# Substitutions in an antibody Fv against Pcc1

The target is the archaeal transcription factor Pcc1: MMCLEADERKGIAELKLSKAFYPPKIINNAIKQFKGVKITKKEANGYFHITMKCENSSAEKLALEFCNYVLASMKTSLI

The starting Fv, numbered sequentially along each chain, is: VH: QVQLKESGPDLVQPSQTLSLTCTVSGFSLTDYDVHWVRQPPGKGLEWVGTLESDGDEYYNSALKSRLSISRDTSKNQVFLKLSSLETEDTAMYYCTRYAAYFRFFGGMDYWGQGTSVTVSS VL: DIQMTQTTSSLSASLGDRVTFSCRASQDIRSGLNWYQQKPDGTVKLLIFYADELQSGVPSRFSGSGSGTDYSLTIANLEQEDFATYFCQQRRSYPLTFGSGTKLEIK

Modelled complex:
């Protein structure tokens, strides 16, 4: 369960990730692995709210890469 | 403690320029944008505009030609100037904050108490 | 610009009632919808953001729903402090816009 919002003019993507599906350890490790990106996390209402501010052109693409890394980590138990 | 407080004149004349100050504390103007919202007597809330933390300006379309929002980050102040005042600009004026990095998954979470402005000859 | 419509200007209800407020956007706002409460003294409080997420410190008797152009705020088990005016606001695009408000009055 994921929502993604992006503002490409600002280089900002915002993710809403359900805690029922995404383990905190996997999320925190993924945040550490994404270098060159300012990532802010907050938690509310059973969700992780994650903002990614990037220097590159596509915030949406970067946020999707982050989600893919998280899913891969869950499948292979990469932590 | 997060606080916002509006200040300025309570009575101004038509054609003059309204100057309001929002003084903030408990948060950084680099992390939050300050927005101005007004409410004419007996009417609803009307968004006035914002100067975002990166310097981009966004204004209500109907007010844009008369409106300027600026800030002094070192004094924790945000300023509203509205020129060529009309009696229809009579309203309660609020400043409120909006997280700069949670634009969709958030809202105007803290508001000032408001300051009343009457535009009358 | 996106226009927000709250067609009902006032509602009457009793303590303990369940009430629902409606809000319609002039175009799809993809859940970019916030709800605010304004008390009679003028104080304004964020209740709901992103259509259905409860702001911290807001009682669980408040809930939001909707998608596309149609959104609702529901208050279950009305309490004395809930008699106020309720505004929806879209956050899809600038200029930000509010609905005209619905006043909740004691019956």
């Amino acid at each position: 369960m994921m929502c993604l919002e992006a503002d490409e003019r600002k280089g900002i993507a915002e993710l809403k990730l359900s805690k029922a599906f995404y383990p905190p350890k996997i999320i925190n490790n993924a945040i550490k692995q994404f270098k060159g990106v300012k990532i802010t996390k907050k938690e509310a209402n059973g969700y992780f709210h994650i903002t990614m501010k990037c220097e590159n052109s596509s915030a949406e693409k970067l946020a999707l890469e982050f989600c893919n890394y998280v899913l891969a980590s869950m499948k292979t138990s990469l932590i | 403690q997060v606080q916002l407080k509006e200040s300025g004149p309570d009575l101004v004349q038509p054609s003059q320029t309204l100057s309001l100050t929002c003084t903030v504390s408990g948060f950084s103007l680099t992390d939050y944008d300050v927005h101005w919202v007004r409410q004419p007597p007996g009417k609803g809330l009307e968004w006035v505009g914002t100067l975002e933390s990166d310097g981009d300006e966004y204004y209500n379309s109907a007010l844009k030609s008369r409106l300027s929002i600026s800030r002094d980050t070192s004094k924790n102040q945000v300023f509203l100037k509205l020129s060529s005042l009309e009696t229809e600009d009579t309203a309660m004026y609020y400043c409120t904050r909006y997280a700069a990095y949670f634009r969709f998954f958030g809202g105007m979470d803290y508001w000032g108490q408001g300051t009343s402005v009457t535009v009358s000859s | 610009d996106i226009q927000m419509t709250q067609t009902t200007s006032s509602l009457s209800a009793s303590l303990g009632d369940r009430v629902t407020f409606s809000c319609r956007a002039s175009q799809d706002i993809r859940s970019g919808l916030n709800w605010y409460q304004q008390k009679p003294d003028g104080t304004v409080k964020l209740l709901i953001f992103y259509a259905d997420e409860l702001q911290s410190g807001v009682p669980s008797r408040f809930s939001g729903s909707g998608s596309g152009t149609d959104y609702s705020l529901t208050i279950a088990n009305l309490e004395q402090e809930d008699f106020a005016t309720y505004f929806c606001q879209q956050r899809r695009s600038y200029p930000l816009t509010f609905g005209s408000g619905t006043k909740l009055e004691i019956k």

All structures and binding outcomes here are computed predictions, not measurements.

## 1. Heavy R103L/F105Y with light R92Y

What happens when two arginines are replaced and a phenylalanine gains a hydroxyl?

Predicted affinity decreases sharply from the starting design, which remains the reference. There, heavy R103 and light R92 form salt bridges with target D7 and E5 respectively, while heavy F105 lies against target E5, E14, L15, K16 and H49. The variant cannot be placed reliably. Lost charge pairing may contribute, but no substitution is isolated.

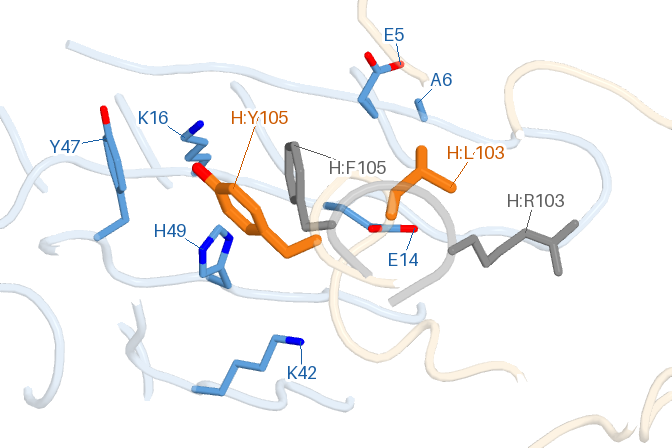
Heavy R103L/F105Y is overlaid on the reference pose near target E5, E14, K16 and H49, with old side chains gray, new ones orange and target residues blue. These views use one predicted model apiece and draw its polar contacts as dashes; the discussion ignores those that don't recur across predictions.

## 2. Light Y50D

Can aspartate stand in for this CDR-L2 tyrosine?

The variant scores far below the reference. Light Y50 rests against target E5 and hydrogen-bonds to it, whereas the variant has no dependable pose. Aspartate removes the ring and probably repels the glutamate.

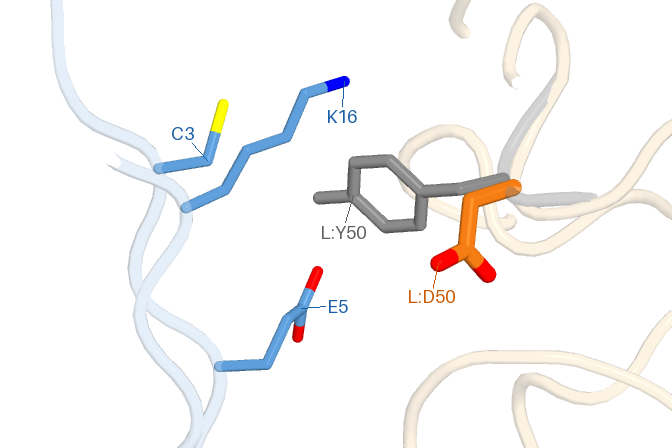
Light Y50D is overlaid on the reference pose beside target C3, E5 and K16.

## 3. Light Y50W

What about tryptophan at the same position?

Predicted binding is again much weaker, with an uncertain pose. Tryptophan is bulkier and lacks the hydroxyl, suggesting that the contact with target E5 needs more than aromatic character.

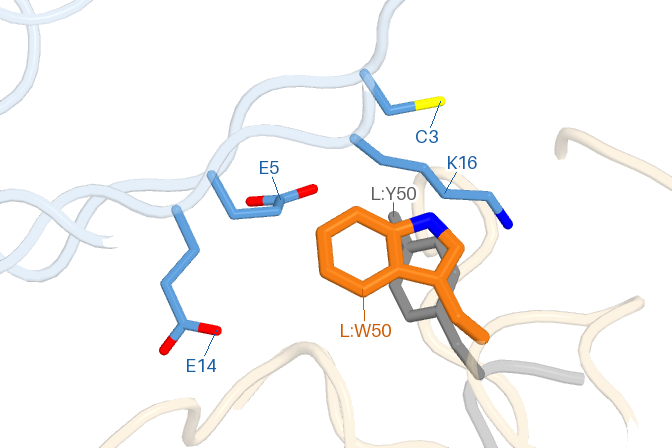
Light Y50W appears with target C3, E5, E14 and K16.

## 4. Heavy A100Y

How does a large ring fare in place of this CDR-H3 alanine?

It ranks far worse. Heavy A100 only grazes target I12, and the tyrosine variant settles into no clear binding arrangement. The ring may crowd the loop or the interface.

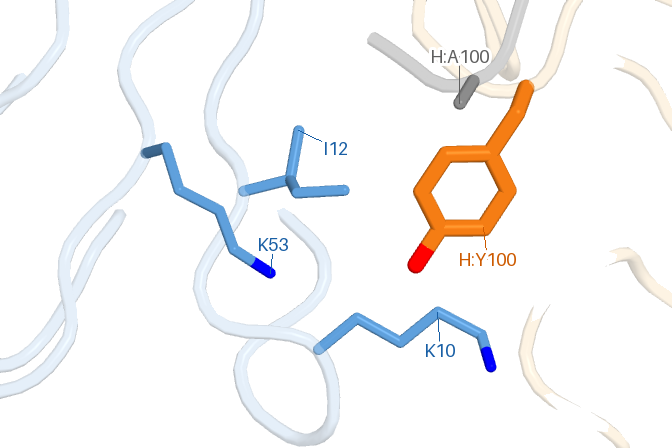
Heavy A100Y is shown near target K10, I12 and K53.

## 5. Heavy Y101F

What does removing this hydroxyl do?

Predicted affinity increases, and the variant becomes the reference. Like tyrosine, heavy F101 contacts target I12 and T51, with a backbone hydrogen bond to the latter. It loses contact with target K53, and heavy F102 loses target T51, so the contacts do not explain the gain.

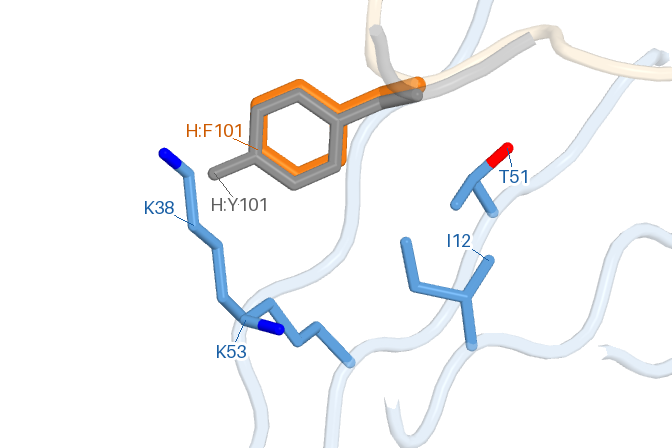
Heavy Y101F is drawn with target I12, K38, T51 and K53.

## 6. Light E53H

Can histidine take over from this CDR-L2 glutamate?

Predicted binding is much weaker. Light E53 forms a salt bridge with target K16 and hydrogen bonds with target N45 and H49. The variant's pose is unresolved, plausibly because histidine offers the lysine no negative charge.

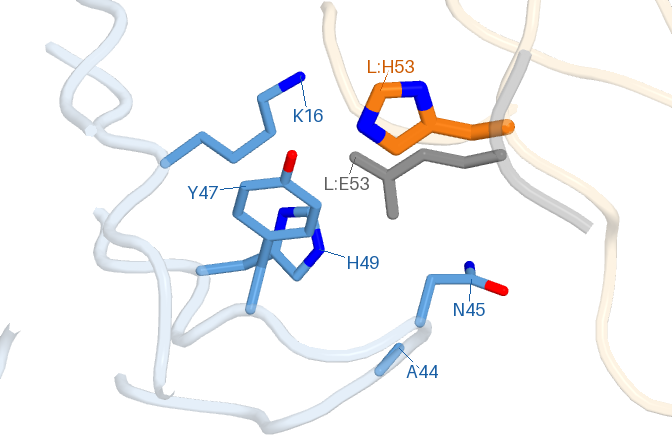
Light E53H appears beside target K16, N45 and H49.

## 7. Heavy F101Y/F102E/R103Y

How does the design respond to three adjacent CDR-H3 substitutions?

It scores below the reference. Heavy E102 gains a salt bridge to target K42 but gives up the ring's contacts with target T40 and H49. Heavy Y103 loses the salt bridge to target D7, and heavy Y101 the backbone hydrogen bond to target T51. Together, the losses appear to outweigh the new charge pairing, which also includes heavy D56 with target R9.

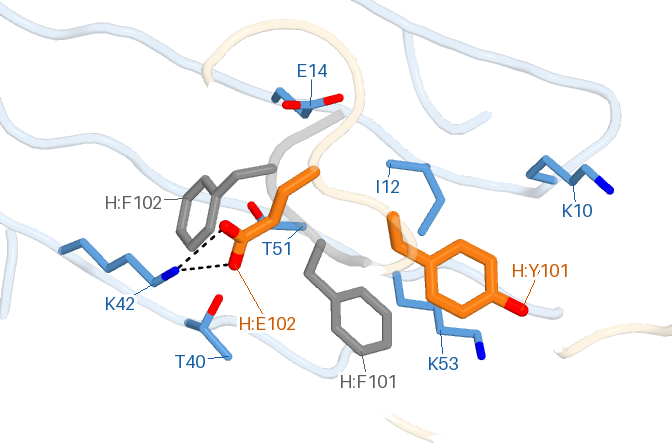
Heavy F101Y/F102E is shown with target I12, T40, K42 and T51.

## 8. Heavy A100P/F101Y with light E53D

What comes of combining a proline, a restored tyrosine and a shorter acid?

Predicted affinity decreases greatly. Heavy P100 makes no lasting contact, and heavy Y101 loses target I12 and its backbone bond to target T51. Light D53 still pairs with target K16 but drops the hydrogen bonds to target N45 and H49. Proline may reshape the loop, though its effect cannot be separated from the others.

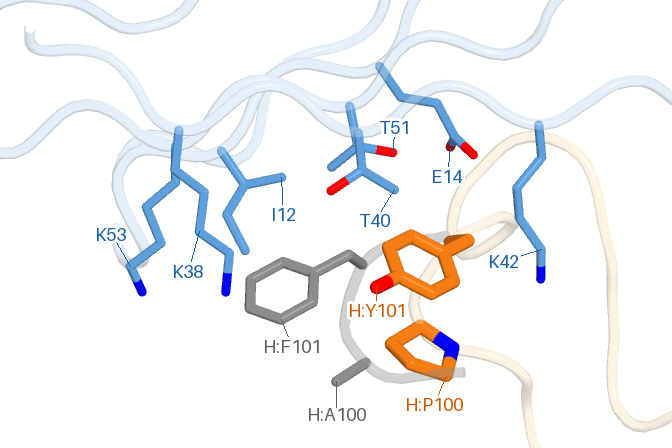
Heavy A100P/F101Y is drawn near target I12, E14, T40 and T51.

## 9. Heavy F102W

What does a larger ring do at heavy position 102?

Predicted binding is stronger, making this the new reference. Heavy W102 keeps phenylalanine's contacts with target T40, K42 and H49 and adds target E14, I50 and T51. The broader indole probably covers these strands more fully.

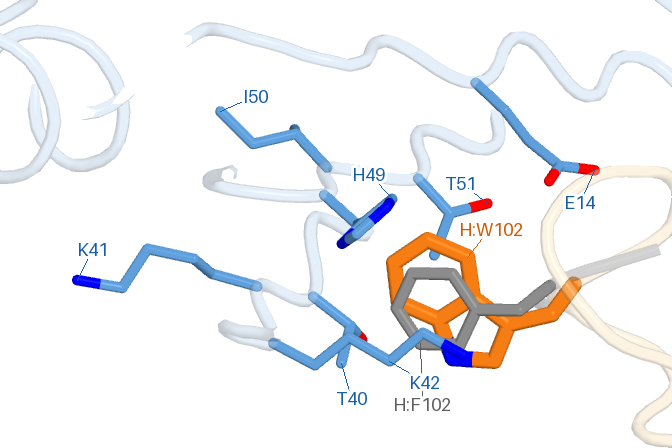
Heavy F102W appears with target E14, T40, K42, H49, I50 and T51.

## 10. Light E53D

How does the shorter acid fare on its own?

It ranks worse than the reference. Light D53 retains the salt bridge to target K16 and the hydrogen bond to target H49, but no longer packs against that histidine or bonds to target N45. Reach seems to matter alongside charge.

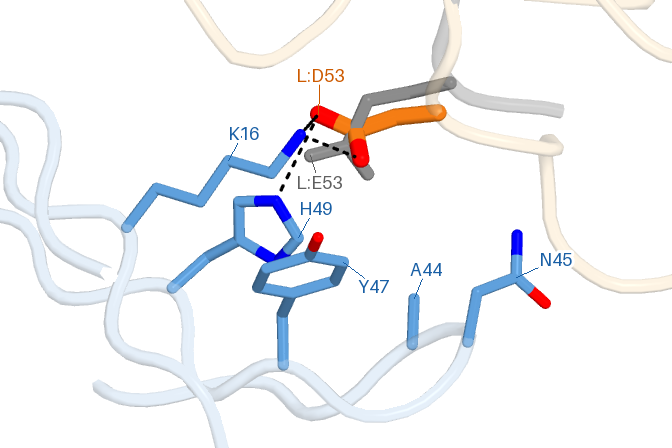
Light E53D is shown beside target K16, N45 and H49.

## 11. Heavy D56S/F105K with light Y50H

What follows from altering three loops at once?

The variant scores far below the reference and lacks a trustworthy pose. It removes heavy D56's charge pairing with target K10, the heavy F105 ring over target E14 to K16, and the light Y50 phenol at target E5. Any of these losses could contribute.

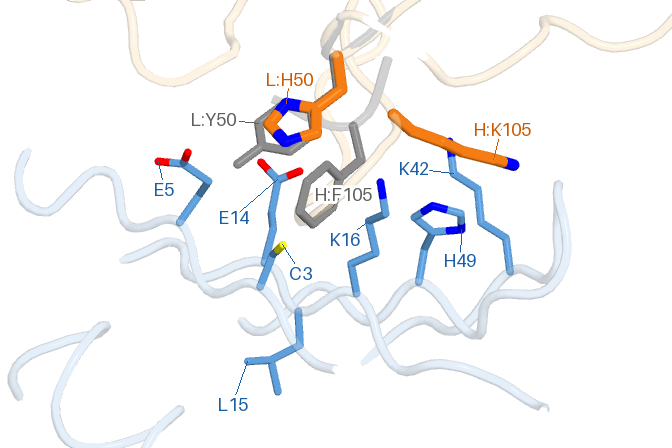
Heavy F105K and light Y50H are overlaid on the reference pose near target E5, E14, K16 and H49.

## 12. Light L96Y

Does tyrosine at this CDR-L3 position make a difference?

Predicted affinity is essentially unchanged, and the reference stands. Heavy F105 loses contact with target E5, but neither leucine nor tyrosine consistently reaches the target, which may explain the tolerance.

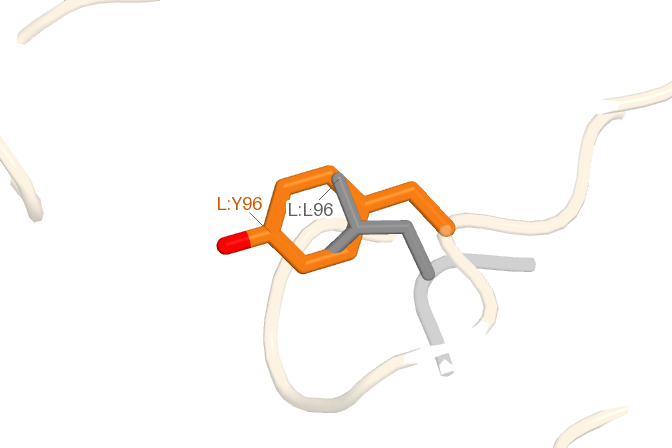
Light L96Y is shown with no target residue near enough to draw.

## 13. Heavy F101T with light F49Y/L96Y

What if that tyrosine comes with a CDR-H3 threonine and a framework tyrosine?

The variant ranks better, and all three substitutions enter the reference. Heavy T101 keeps the backbone hydrogen bond to target T51 but sheds the ring's packing, which by now spans target I12, K38, T40 and T51 to K53. Light Y49 brushes target K42, A44, N45 and H49, where phenylalanine brushes only the asparagine. These contacts do not readily explain the gain. Light L96Y is neutral alone, and the other two substitutions are not separated.

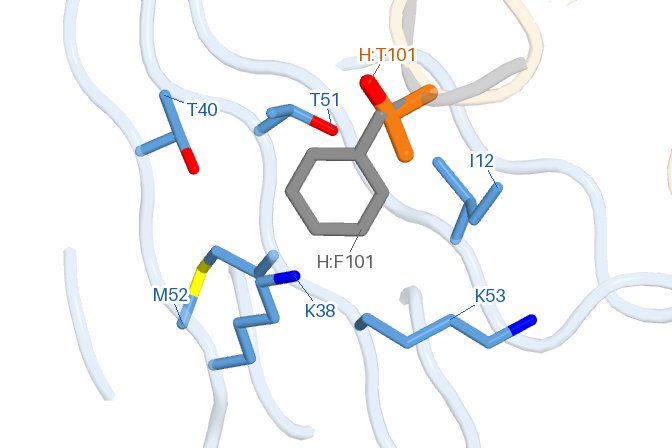
Heavy F101T appears with target I12, K38, T40, T51, M52 and K53.

## 14. Light Y49K

How does lysine fare at this framework position?

Predicted binding is far weaker. Light K49 retains only a glancing contact with target N45, while heavy W102 shifts from target K42, I50 and T51 toward target L15 and K16. A positive charge near target K42 may disturb the neighboring packing.

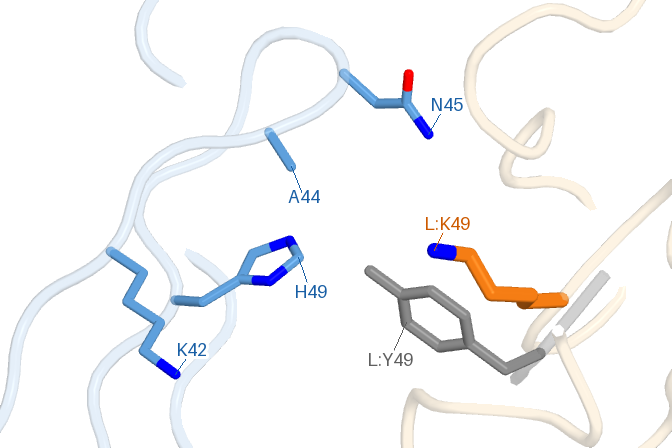
Light Y49K is drawn with target K42, A44, N45 and H49.

## 15. Heavy R103Y

What does exchanging this arginine for tyrosine do by itself?

Predicted affinity decreases steeply. Heavy Y103 keeps the backbone hydrogen bond to target E14 but loses the salt bridge to target D7 and the packing against target D7, K10 and I12. Heavy F105 also loses its backbone bond to target K42. Arginine's length and charge probably both suit this site.

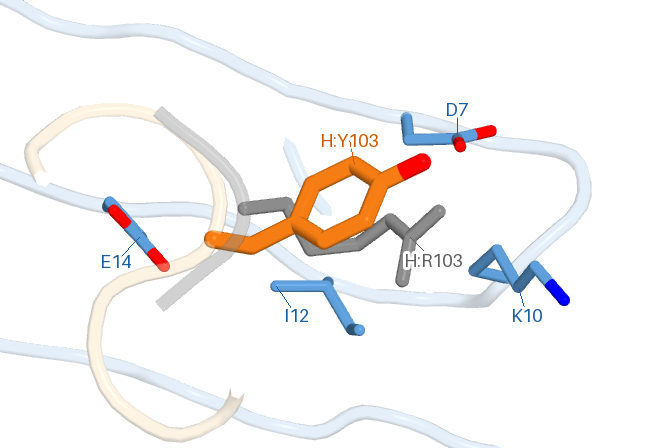
Heavy R103Y is shown near target D7, K10, I12 and E14.

## 16. Heavy Y58Q

Can glutamine replace this CDR-H2 tyrosine?

The variant ranks about level with the reference, which is retained. Heavy Y58 hydrogen-bonds to target R9, whereas glutamine only skims it, suggesting that this bond adds little.

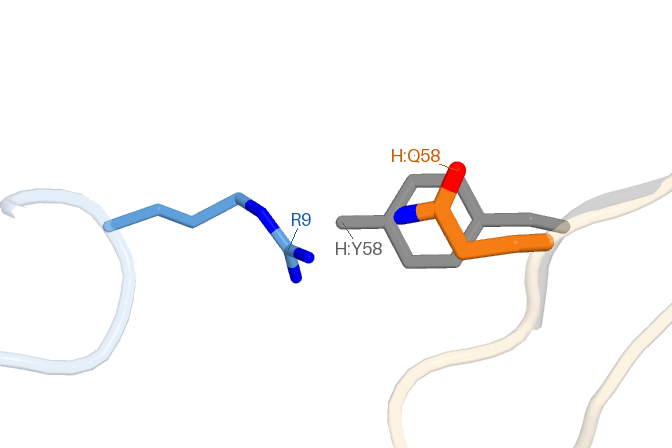
Heavy Y58Q appears beside target R9.

## The final design and what Pcc1 wants

Variant 13 is the best overall. It carries heavy Y101T/F102W and light F49Y/L96Y, scores far above the starting design and has a confidently predicted interface.

Its sequence is: VH: QVQLKESGPDLVQPSQTLSLTCTVSGFSLTDYDVHWVRQPPGKGLEWVGTLESDGDEYYNSALKSRLSISRDTSKNQVFLKLSSLETEDTAMYYCTRYAATWRFFGGMDYWGQGTSVTVSS VL: DIQMTQTTSSLSASLGDRVTFSCRASQDIRSGLNWYQQKPDGTVKLLIYYADELQSGVPSRFSGSGSGTDYSLTIANLEQEDFATYFCQQRRSYPYTFGSGTKLEIK

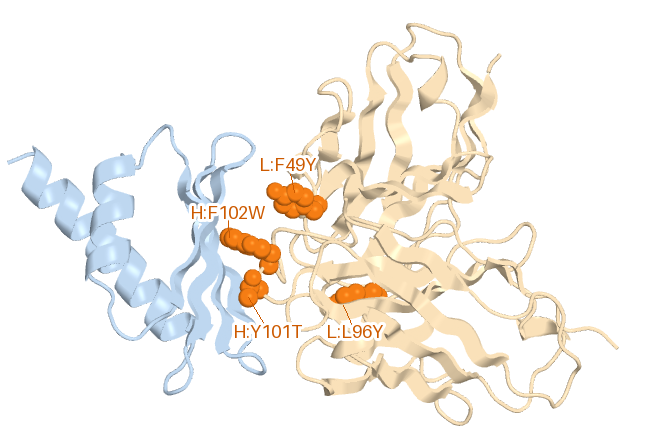
The whole final complex shows the target in pale blue, the binder in pale orange and side chains that differ from the start as orange spheres.

The predictions favor a heavy CDR-H3 that makes backbone hydrogen bonds to target E14, K42 and T51 and covers the strands with large side chains. Tryptophan suits heavy 102, and arginine at heavy 103 complements target D7. Heavy F104 and F105 add aromatic packing, though neither is varied alone. Heavy 101 appears not to need a ring, at least in the final combination.

On the light chain, the predictions favor Y50 against target E5, E53 reaching target K16, N45 and H49, and an aromatic residue at 49. Complementary charges complete the modelled interface, although their individual contributions are untested: heavy E52, D54 and D56 meet target K10, light D52 meets target K16, and light R30 and R92 meet target E5. Heavy 58 and light 96 tolerate the substitutions tried.

The predictions argue against a bulky ring at heavy 100, lysine at light 49, replacing heavy R103 or light Y50, and shortening or neutralizing light E53.